A proline lodged within a helix is the most distinctive residue of this site on the YCII-related domain-containing protein from Kazachstania. Its ring offers a small nonpolar surface, flanked by lysines and close to a second helix that carries acidic side chains. The binder was a nanobody (VHH) of 120 residues, and mutations were tried in turn on the best design so far, the current lead. All structures and binding effects described here were computed, and none was measured.

Target sequence: MTEWCVVVMDKPGAERKKYGSLHVTGIKPIIKAGILLSGGQINDESNPPKAVGSHLQIRADTKQDVVEMLQNDPFSRYGVWDIDNAIIYRLDCVYRERLDLTL

Starting nanobody: EVQLVESGGGLVQAGGSLRLSCAASGFTVSGNNMYWYRQAPGKEREWVAAIFPGGTIMYADSVKGRFTISRDNSKNTVYLQMNSLKPEDTAVYYCNVWLIIEEVVGEEYWGQGTQVTVSS

Residues are numbered sequentially along each chain, without an antibody numbering scheme. In the starting model, the proline, P29, lay against Y35 of the nanobody's CDR1 loop. CDR2 covered target residues I35, A60, D65, E68, M69 and N72, while CDR3 reached from K18 to K32. From the framework, W47 rested on target A33 and I35, and binder D61 and K64 formed salt bridges with target R59 and D61, respectively.

The first trial, M58L/V104G, scored above the starting design. In CDR2, leucine kept the methionine's contacts with target I35, A60 and M69 and added M1, a nonpolar group well suited to a branched hydrocarbon side chain. In CDR3, position 104 stopped leaning on target K18 and Y19 and instead hydrogen-bonded through its backbone to T25. Nearby contacts shifted too: binder F52 reached target I30, while several hydrogen bonds disappeared, including that from binder Y37 to the backbone of P29. Neither mutation could be credited alone, and both entered the current lead.

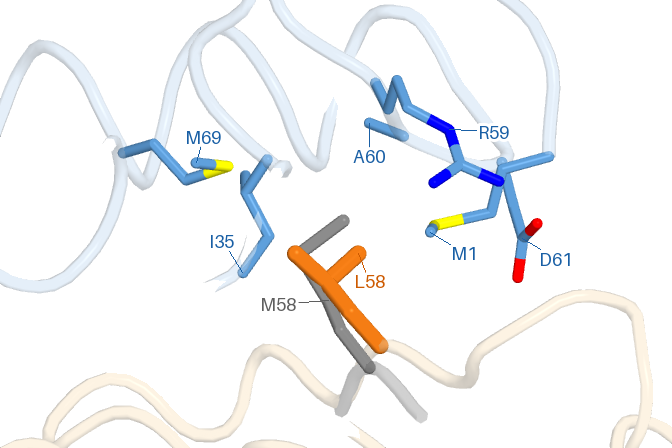
M58L among target M1, I35, A60 and M69, with the old side chain gray, the new one orange and target residues blue. Here and below, any dashes link polar atoms that lie close in one sampled model; the text counts only contacts that most of the models share.

V105I/G106P, in CDR3, brought a large predicted loss. Both original residues had only grazed target T25. The proline now rested on it, while the isoleucine found no stable partner. Proline restricts a backbone that glycine leaves free, which may have strained the loop, although the contacts themselves did not explain the loss.

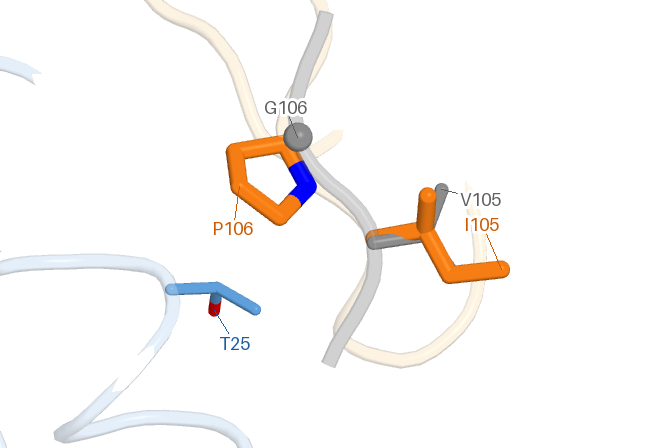
V105I/G106P beside target T25.

G106Q was predicted to destabilize the complex. Glutamine lay against target T25 and hydrogen-bonded to its backbone, but binder I100 lost its own contact with that threonine. Both replacements of G106 thus added contact in designs that scored lower, suggesting that the loop benefits from glycine's small size or flexibility here.

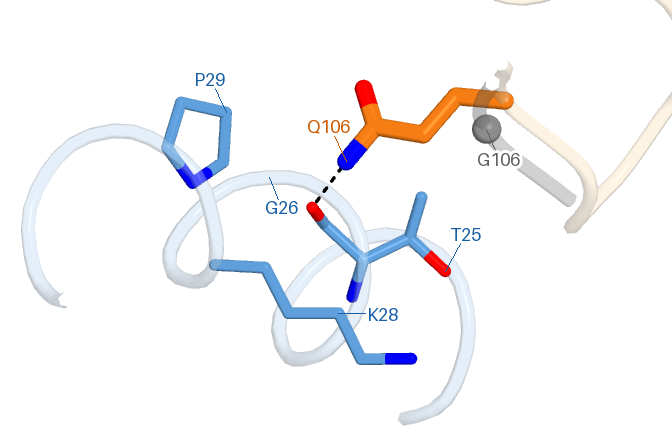
G106Q near target T25, G26, K28 and P29.

With G54N/G55N, the prediction was essentially unchanged. These CDR2 glycines had been at the margin of target E68. N54 formed a hydrogen bond to its backbone, N55 made no lasting contact, and binder F52 traded target I30 for N72. A new hydrogen bond often yields little when it replaces bonds to water. The current lead kept its glycines.

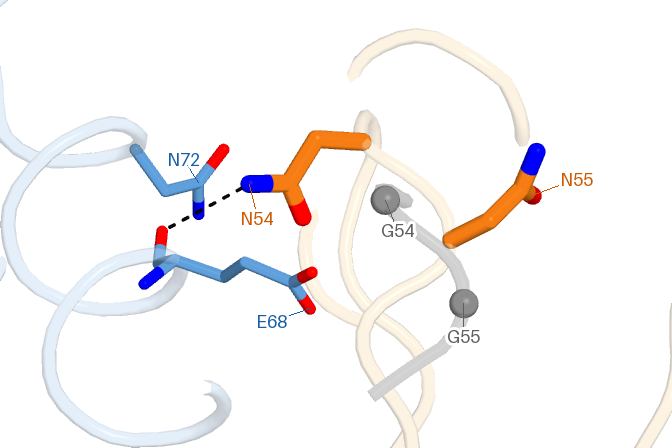
G54N/G55N with target E68 and N72.

Y35G scored far below the current lead. The tyrosine had covered target P29 and A33, and glycine held neither. Binder W98 shifted from target K28 toward L22 and T25, and F52 lost I30. Aromatic faces pair well with proline rings, and removing this one probably left a gap that unsettled the surrounding side chains.

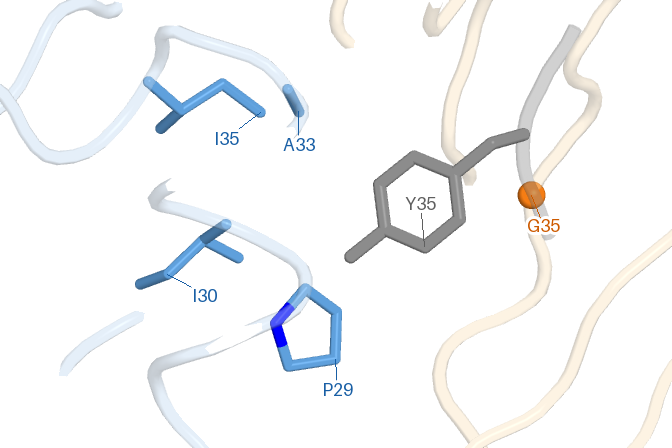
Y35G opposite target P29, I30, A33 and I35.

T56V gave a predicted gain. The CDR2 threonine had touched target D65 and hydrogen-bonded to E68. Valine, nearly the same shape but with a methyl in place of the hydroxyl, gave up that bond and fitted against D65, E68 and M69. Despite its acidic neighbors, this spot apparently favored nonpolar contact with the methionine and the carbon portions of the acids. V56 was carried forward.

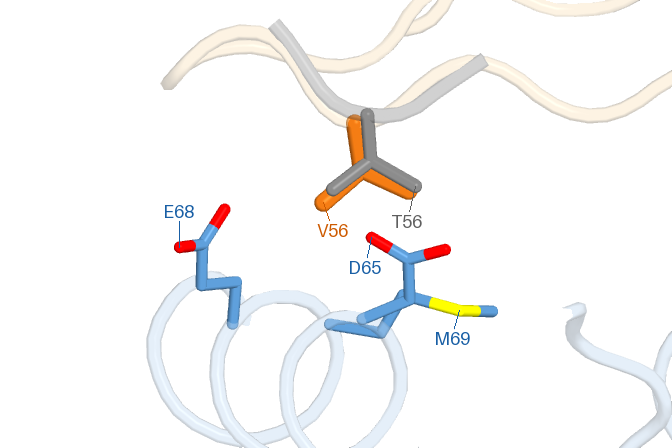
T56V against target D65, E68 and M69.

Y35V/L58F was predicted to destabilize the complex severely. No reliable binding arrangement emerged, so the new contacts could not be read. Valine may have been too short to cover target P29 and A33, and phenylalanine too bulky for leucine's place among M1, I35, A60 and M69, but the two effects could not be separated.

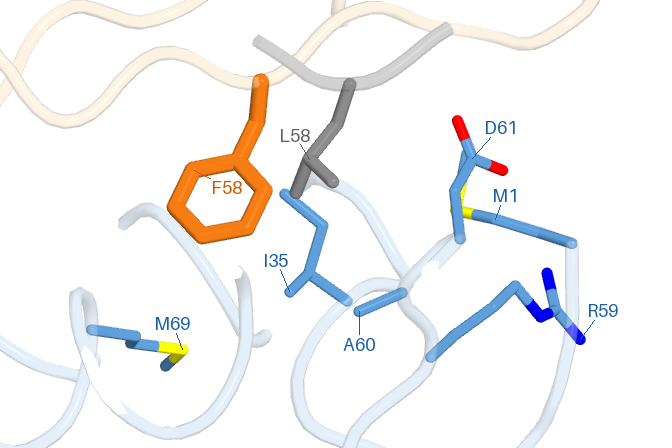
L58F with target M1, I35, A60 and M69.

A large predicted loss accompanied Y35N/G104S. Asparagine failed to hold target P29 and A33, while serine lost the backbone hydrogen bond to T25 and merely brushed K18 and L22. Binder W98 again moved toward target L22 and T25, and F52 again lost I30. The resemblance to Y35G suggested that the missing ring was at least partly responsible.

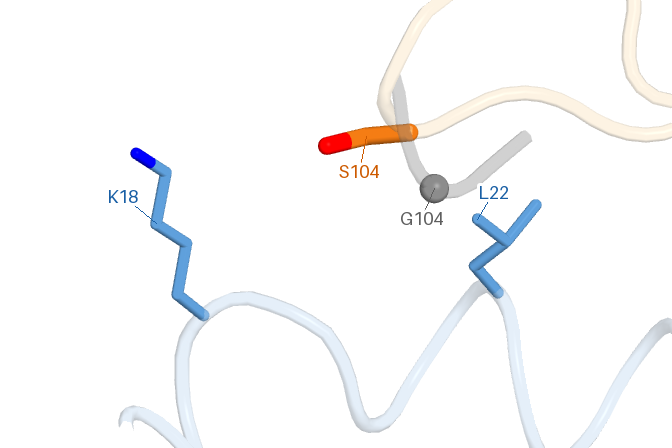
G104S near target K18 and L22, with the old binder laid onto the new pose.

L58M/E108D scored far below the current lead. The restored methionine touched the same target residues as leucine had, although binder V56 lost target M69. In CDR3, aspartate preserved the salt bridge to target K32 but, being a carbon shorter than glutamate, no longer lay along the lysine. Poorer packing at either position could have contributed, yet these modest changes hardly accounted for so large a drop.

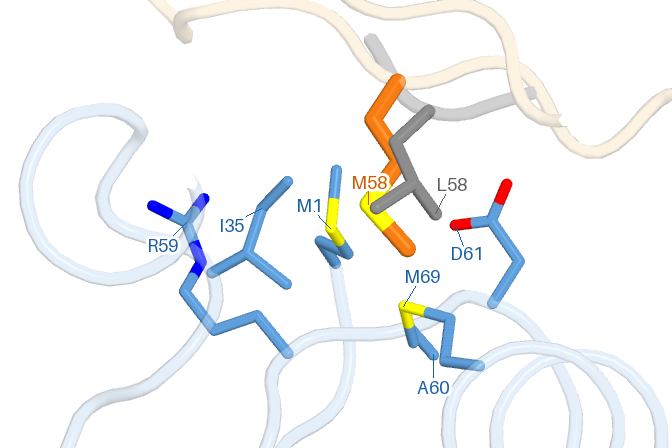
L58M among target M1, I35, A60 and M69.

For W98L, the prediction was a large loss. This CDR3 tryptophan had spread over target K28 and P29. Leucine kept P29 and touched T25 but let go of K28, and a new contact between binder W110 and target K32 did not compensate. A broad indole can cover a proline and a lysine's carbon chain together, which the smaller leucine apparently could not.

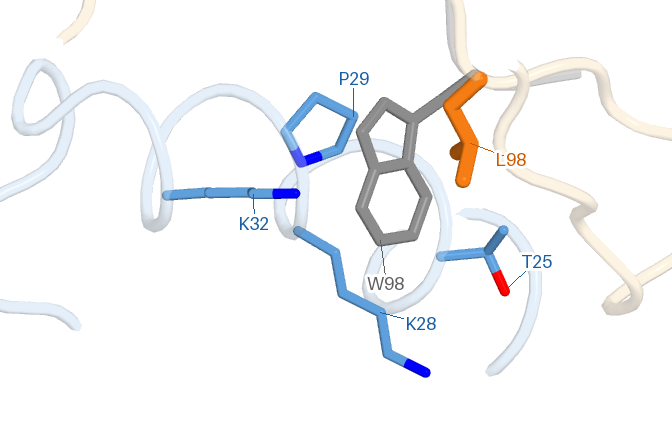
W98L facing target T25, K28, P29 and K32.

P53V/V105S was predicted to stabilize the complex. In CDR2, the proline had rested against target N72, whereas valine made a backbone hydrogen bond to it, and neighboring F52 gained target I35. Replacing proline frees a backbone amide and may have let the loop settle. Serine, like the valine before it, only skimmed target T25, and a polar group may suit such a peripheral position. Their separate contributions were unknown, and both joined the current lead.

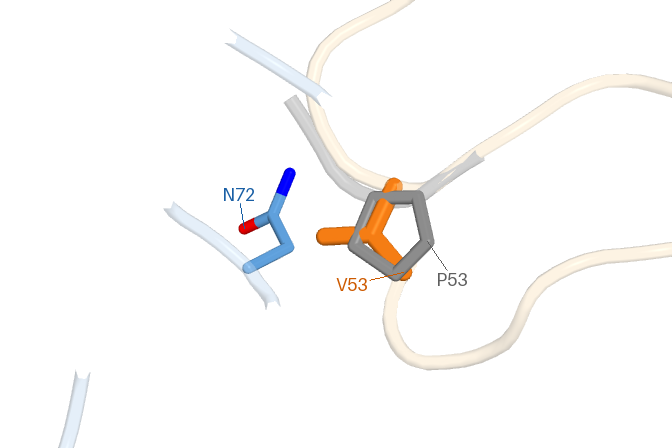
P53V beside target N72.

Y35W/G104I scored below the current lead. Tryptophan retained target P29 and A33 and extended to I30 and I35, but binder F52 lost I35, as though the larger ring competed for that surface. Isoleucine forfeited the backbone hydrogen bond to target T25 and scarcely reached L22, and binder E108 no longer lay along target K32. Either mutation could have caused the decline, though it was milder than in the trials that left no ring at position 35.

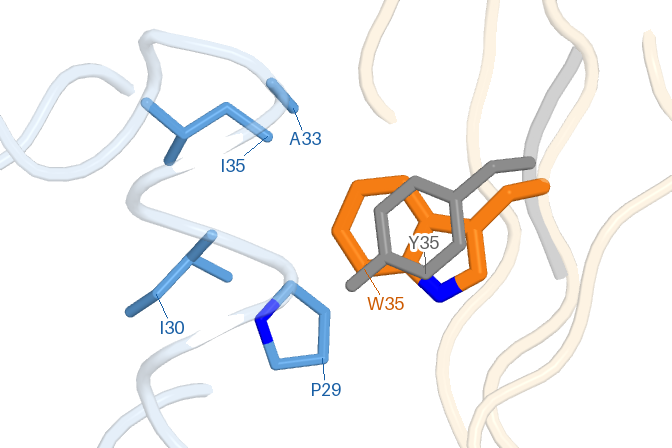
Y35W over target P29, I30, A33 and I35.

Y35K/S105T produced a large predicted loss, and the complex could not be modelled with confidence. Lysine put a flexible, charged chain where the tyrosine had covered nonpolar target P29 and A33, close to the target's own K28 and K32. It was a likelier cause than the added methyl at peripheral position 105, although this pair alone could not establish that.

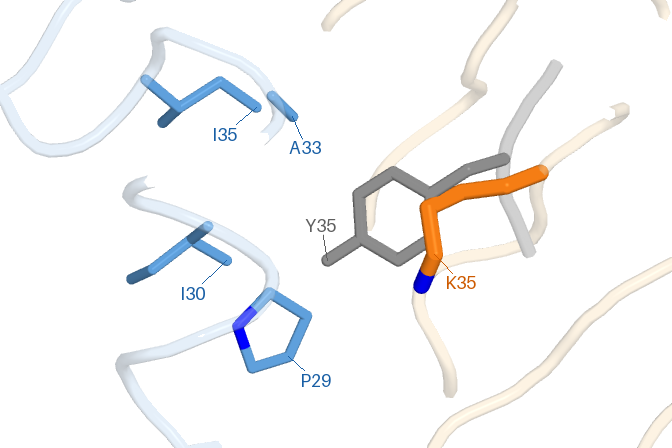
Y35K with target P29, I30, A33 and I35.

V53Y/G104R was predicted to weaken the complex. Tyrosine lay against target N72 and hydrogen-bonded to its backbone and to R77. Arginine touched target S21 and kept the backbone bond to T25, showing that this bond did not require glycine. However, binder F52 left target I30 and I35 for N72. The added polar contacts at the rim may have been a poor exchange for that nonpolar packing.

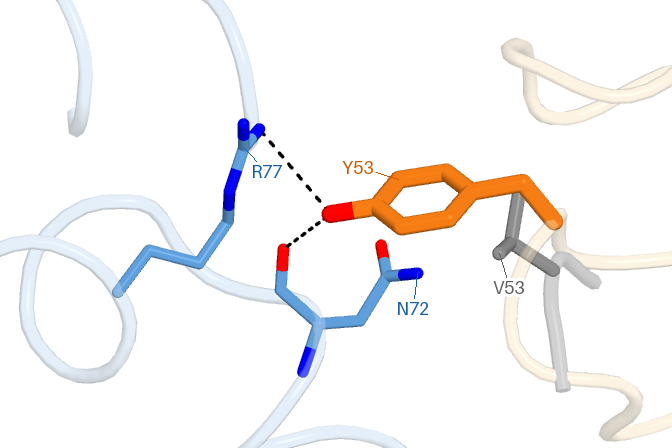
V53Y near target N72 and R77.

I57R scored about level with the current lead and was not kept. This CDR2 isoleucine had hardly reached target D61, and arginine formed no steady interaction despite the opposite charge. The backbone hydrogen bond from binder V53 to target N72 also vanished without evident cost, a reason not to attribute the earlier gain to that bond alone.

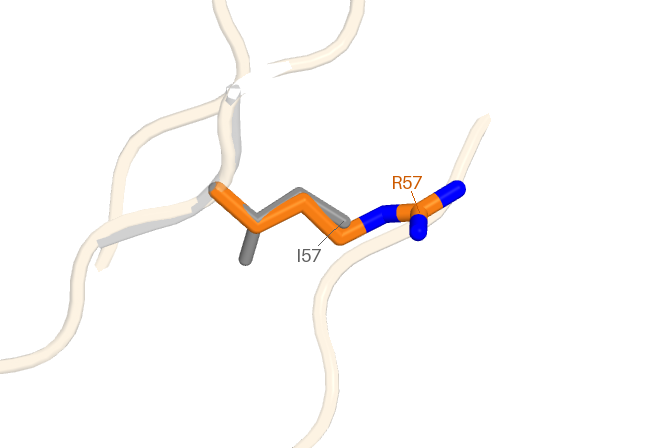
I57R, with no target residue close enough to be drawn.

L58G/Y59F brought a large predicted loss. Glycine abandoned target I35, A60 and M69 and kept only a faint contact with M1. Position 59, also in CDR2, grazed target M1 whether it was tyrosine or phenylalanine. The space left by the leucine was therefore the more plausible explanation.

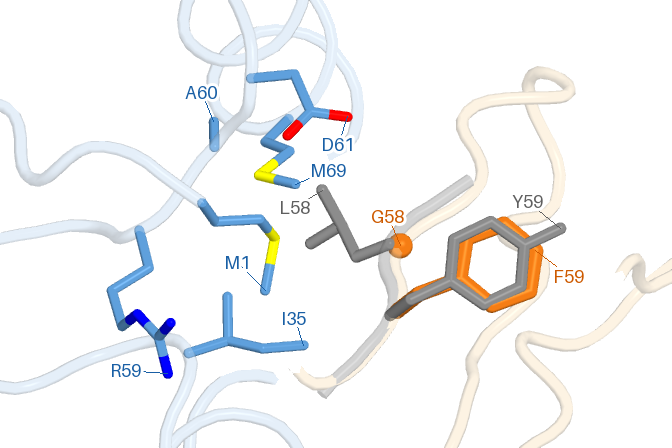
L58G/Y59F with target M1, I35, A60 and M69.

F52L/S105N scored below the current lead. The phenylalanine had spanned target I30, I35 and M69, but leucine reached only M69, and binder L58 lost its contact with that methionine. Asparagine remained at the fringe of target T25, much as serine had. The contacts pointed toward thinner packing around position 52, though that mutation was not tested alone.

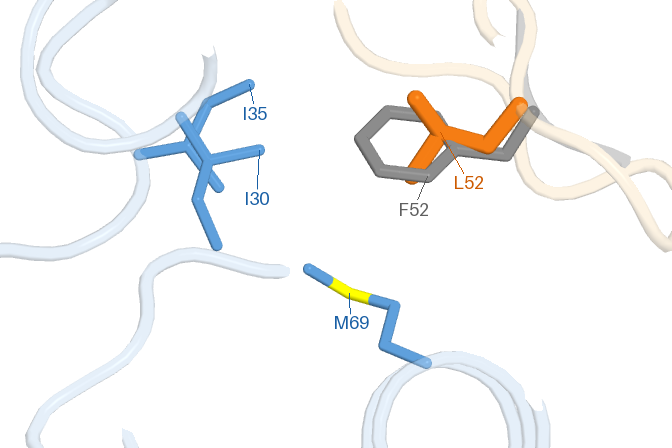
F52L opposite target I30, I35 and M69.

V53S/E108W was predicted to destabilize the complex. Serine still hydrogen-bonded to target N72, but binder F52 lost target I35. Tryptophan lay on target P29 and K32 at the expense of the salt bridge to that lysine, while binder W98 gained contact with target T25. The lost charge pair and the change around F52 were both plausible causes.

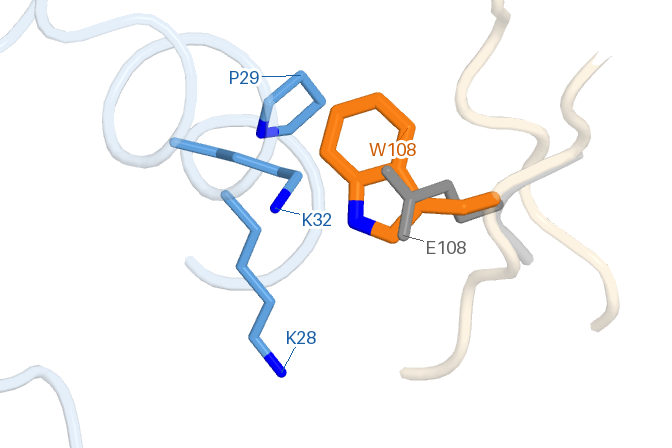
E108W beside target K28, P29 and K32.

I57T/S105T made no appreciable difference to the prediction and was not adopted. The threonines stayed at the edges of target D61 and T25, respectively, like the residues they replaced. Tolerance of T105 here strengthened the inference that Y35K had driven the earlier loss.

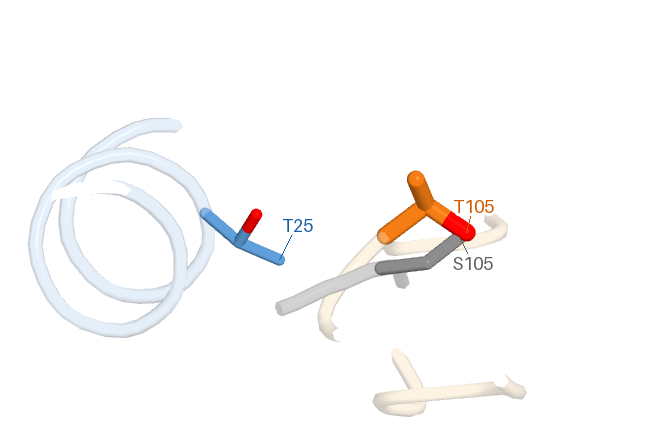
S105T near target T25.

The best design overall carried P53V/T56V/M58L/V104G/V105S. It scored far above the starting nanobody, and its interface was predicted with confidence.

Final nanobody: EVQLVESGGGLVQAGGSLRLSCAASGFTVSGNNMYWYRQAPGKEREWVAAIFVGGVILYADSVKGRFTISRDNSKNTVYLQMNSLKPEDTAVYYCNVWLIIEEGSGEEYWGQGTQVTVSS

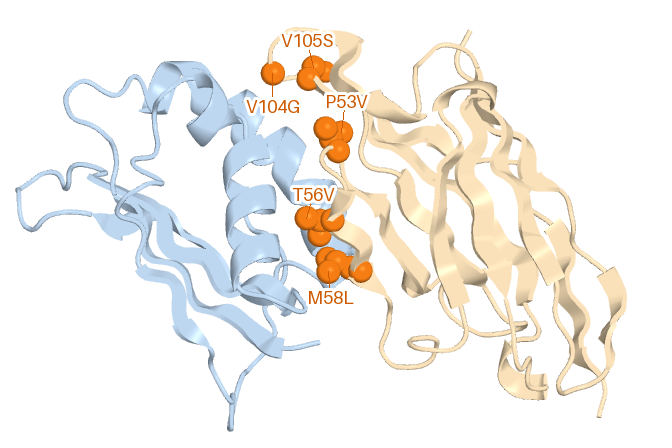
The whole final complex, with the target pale blue, the binder pale orange and side chains that differ from the start as orange spheres.

For this target, the predictions favor aromatic cover around P29: binder Y35 over the proline and A33, and W98 over the proline and K28. Beside these, they favor close nonpolar packing, with binder F52 across target I30, I35 and M69, L58 among M1, I35, A60 and M69, and V56 against D65, E68 and M69. The best model also retained framework W47 on target M1, A33 and I35, I100 on L22 and T25, and the framework salt bridges, none of which was tested by mutation.

Around the rim, the favored design had glutamate at 108 to pair with and lie along target K32, valine at 53 beside N72, and glycines at 104 and 106 near T25, although the evidence for most of these came from paired mutations. Binder positions 54, 55, 57 and 105 appeared more tolerant. The predictions argue against removing the rings at 35, 52 or 98, emptying position 58, enlarging the CDR3 glycines, or adding peripheral hydrogen bonds at the cost of nonpolar packing.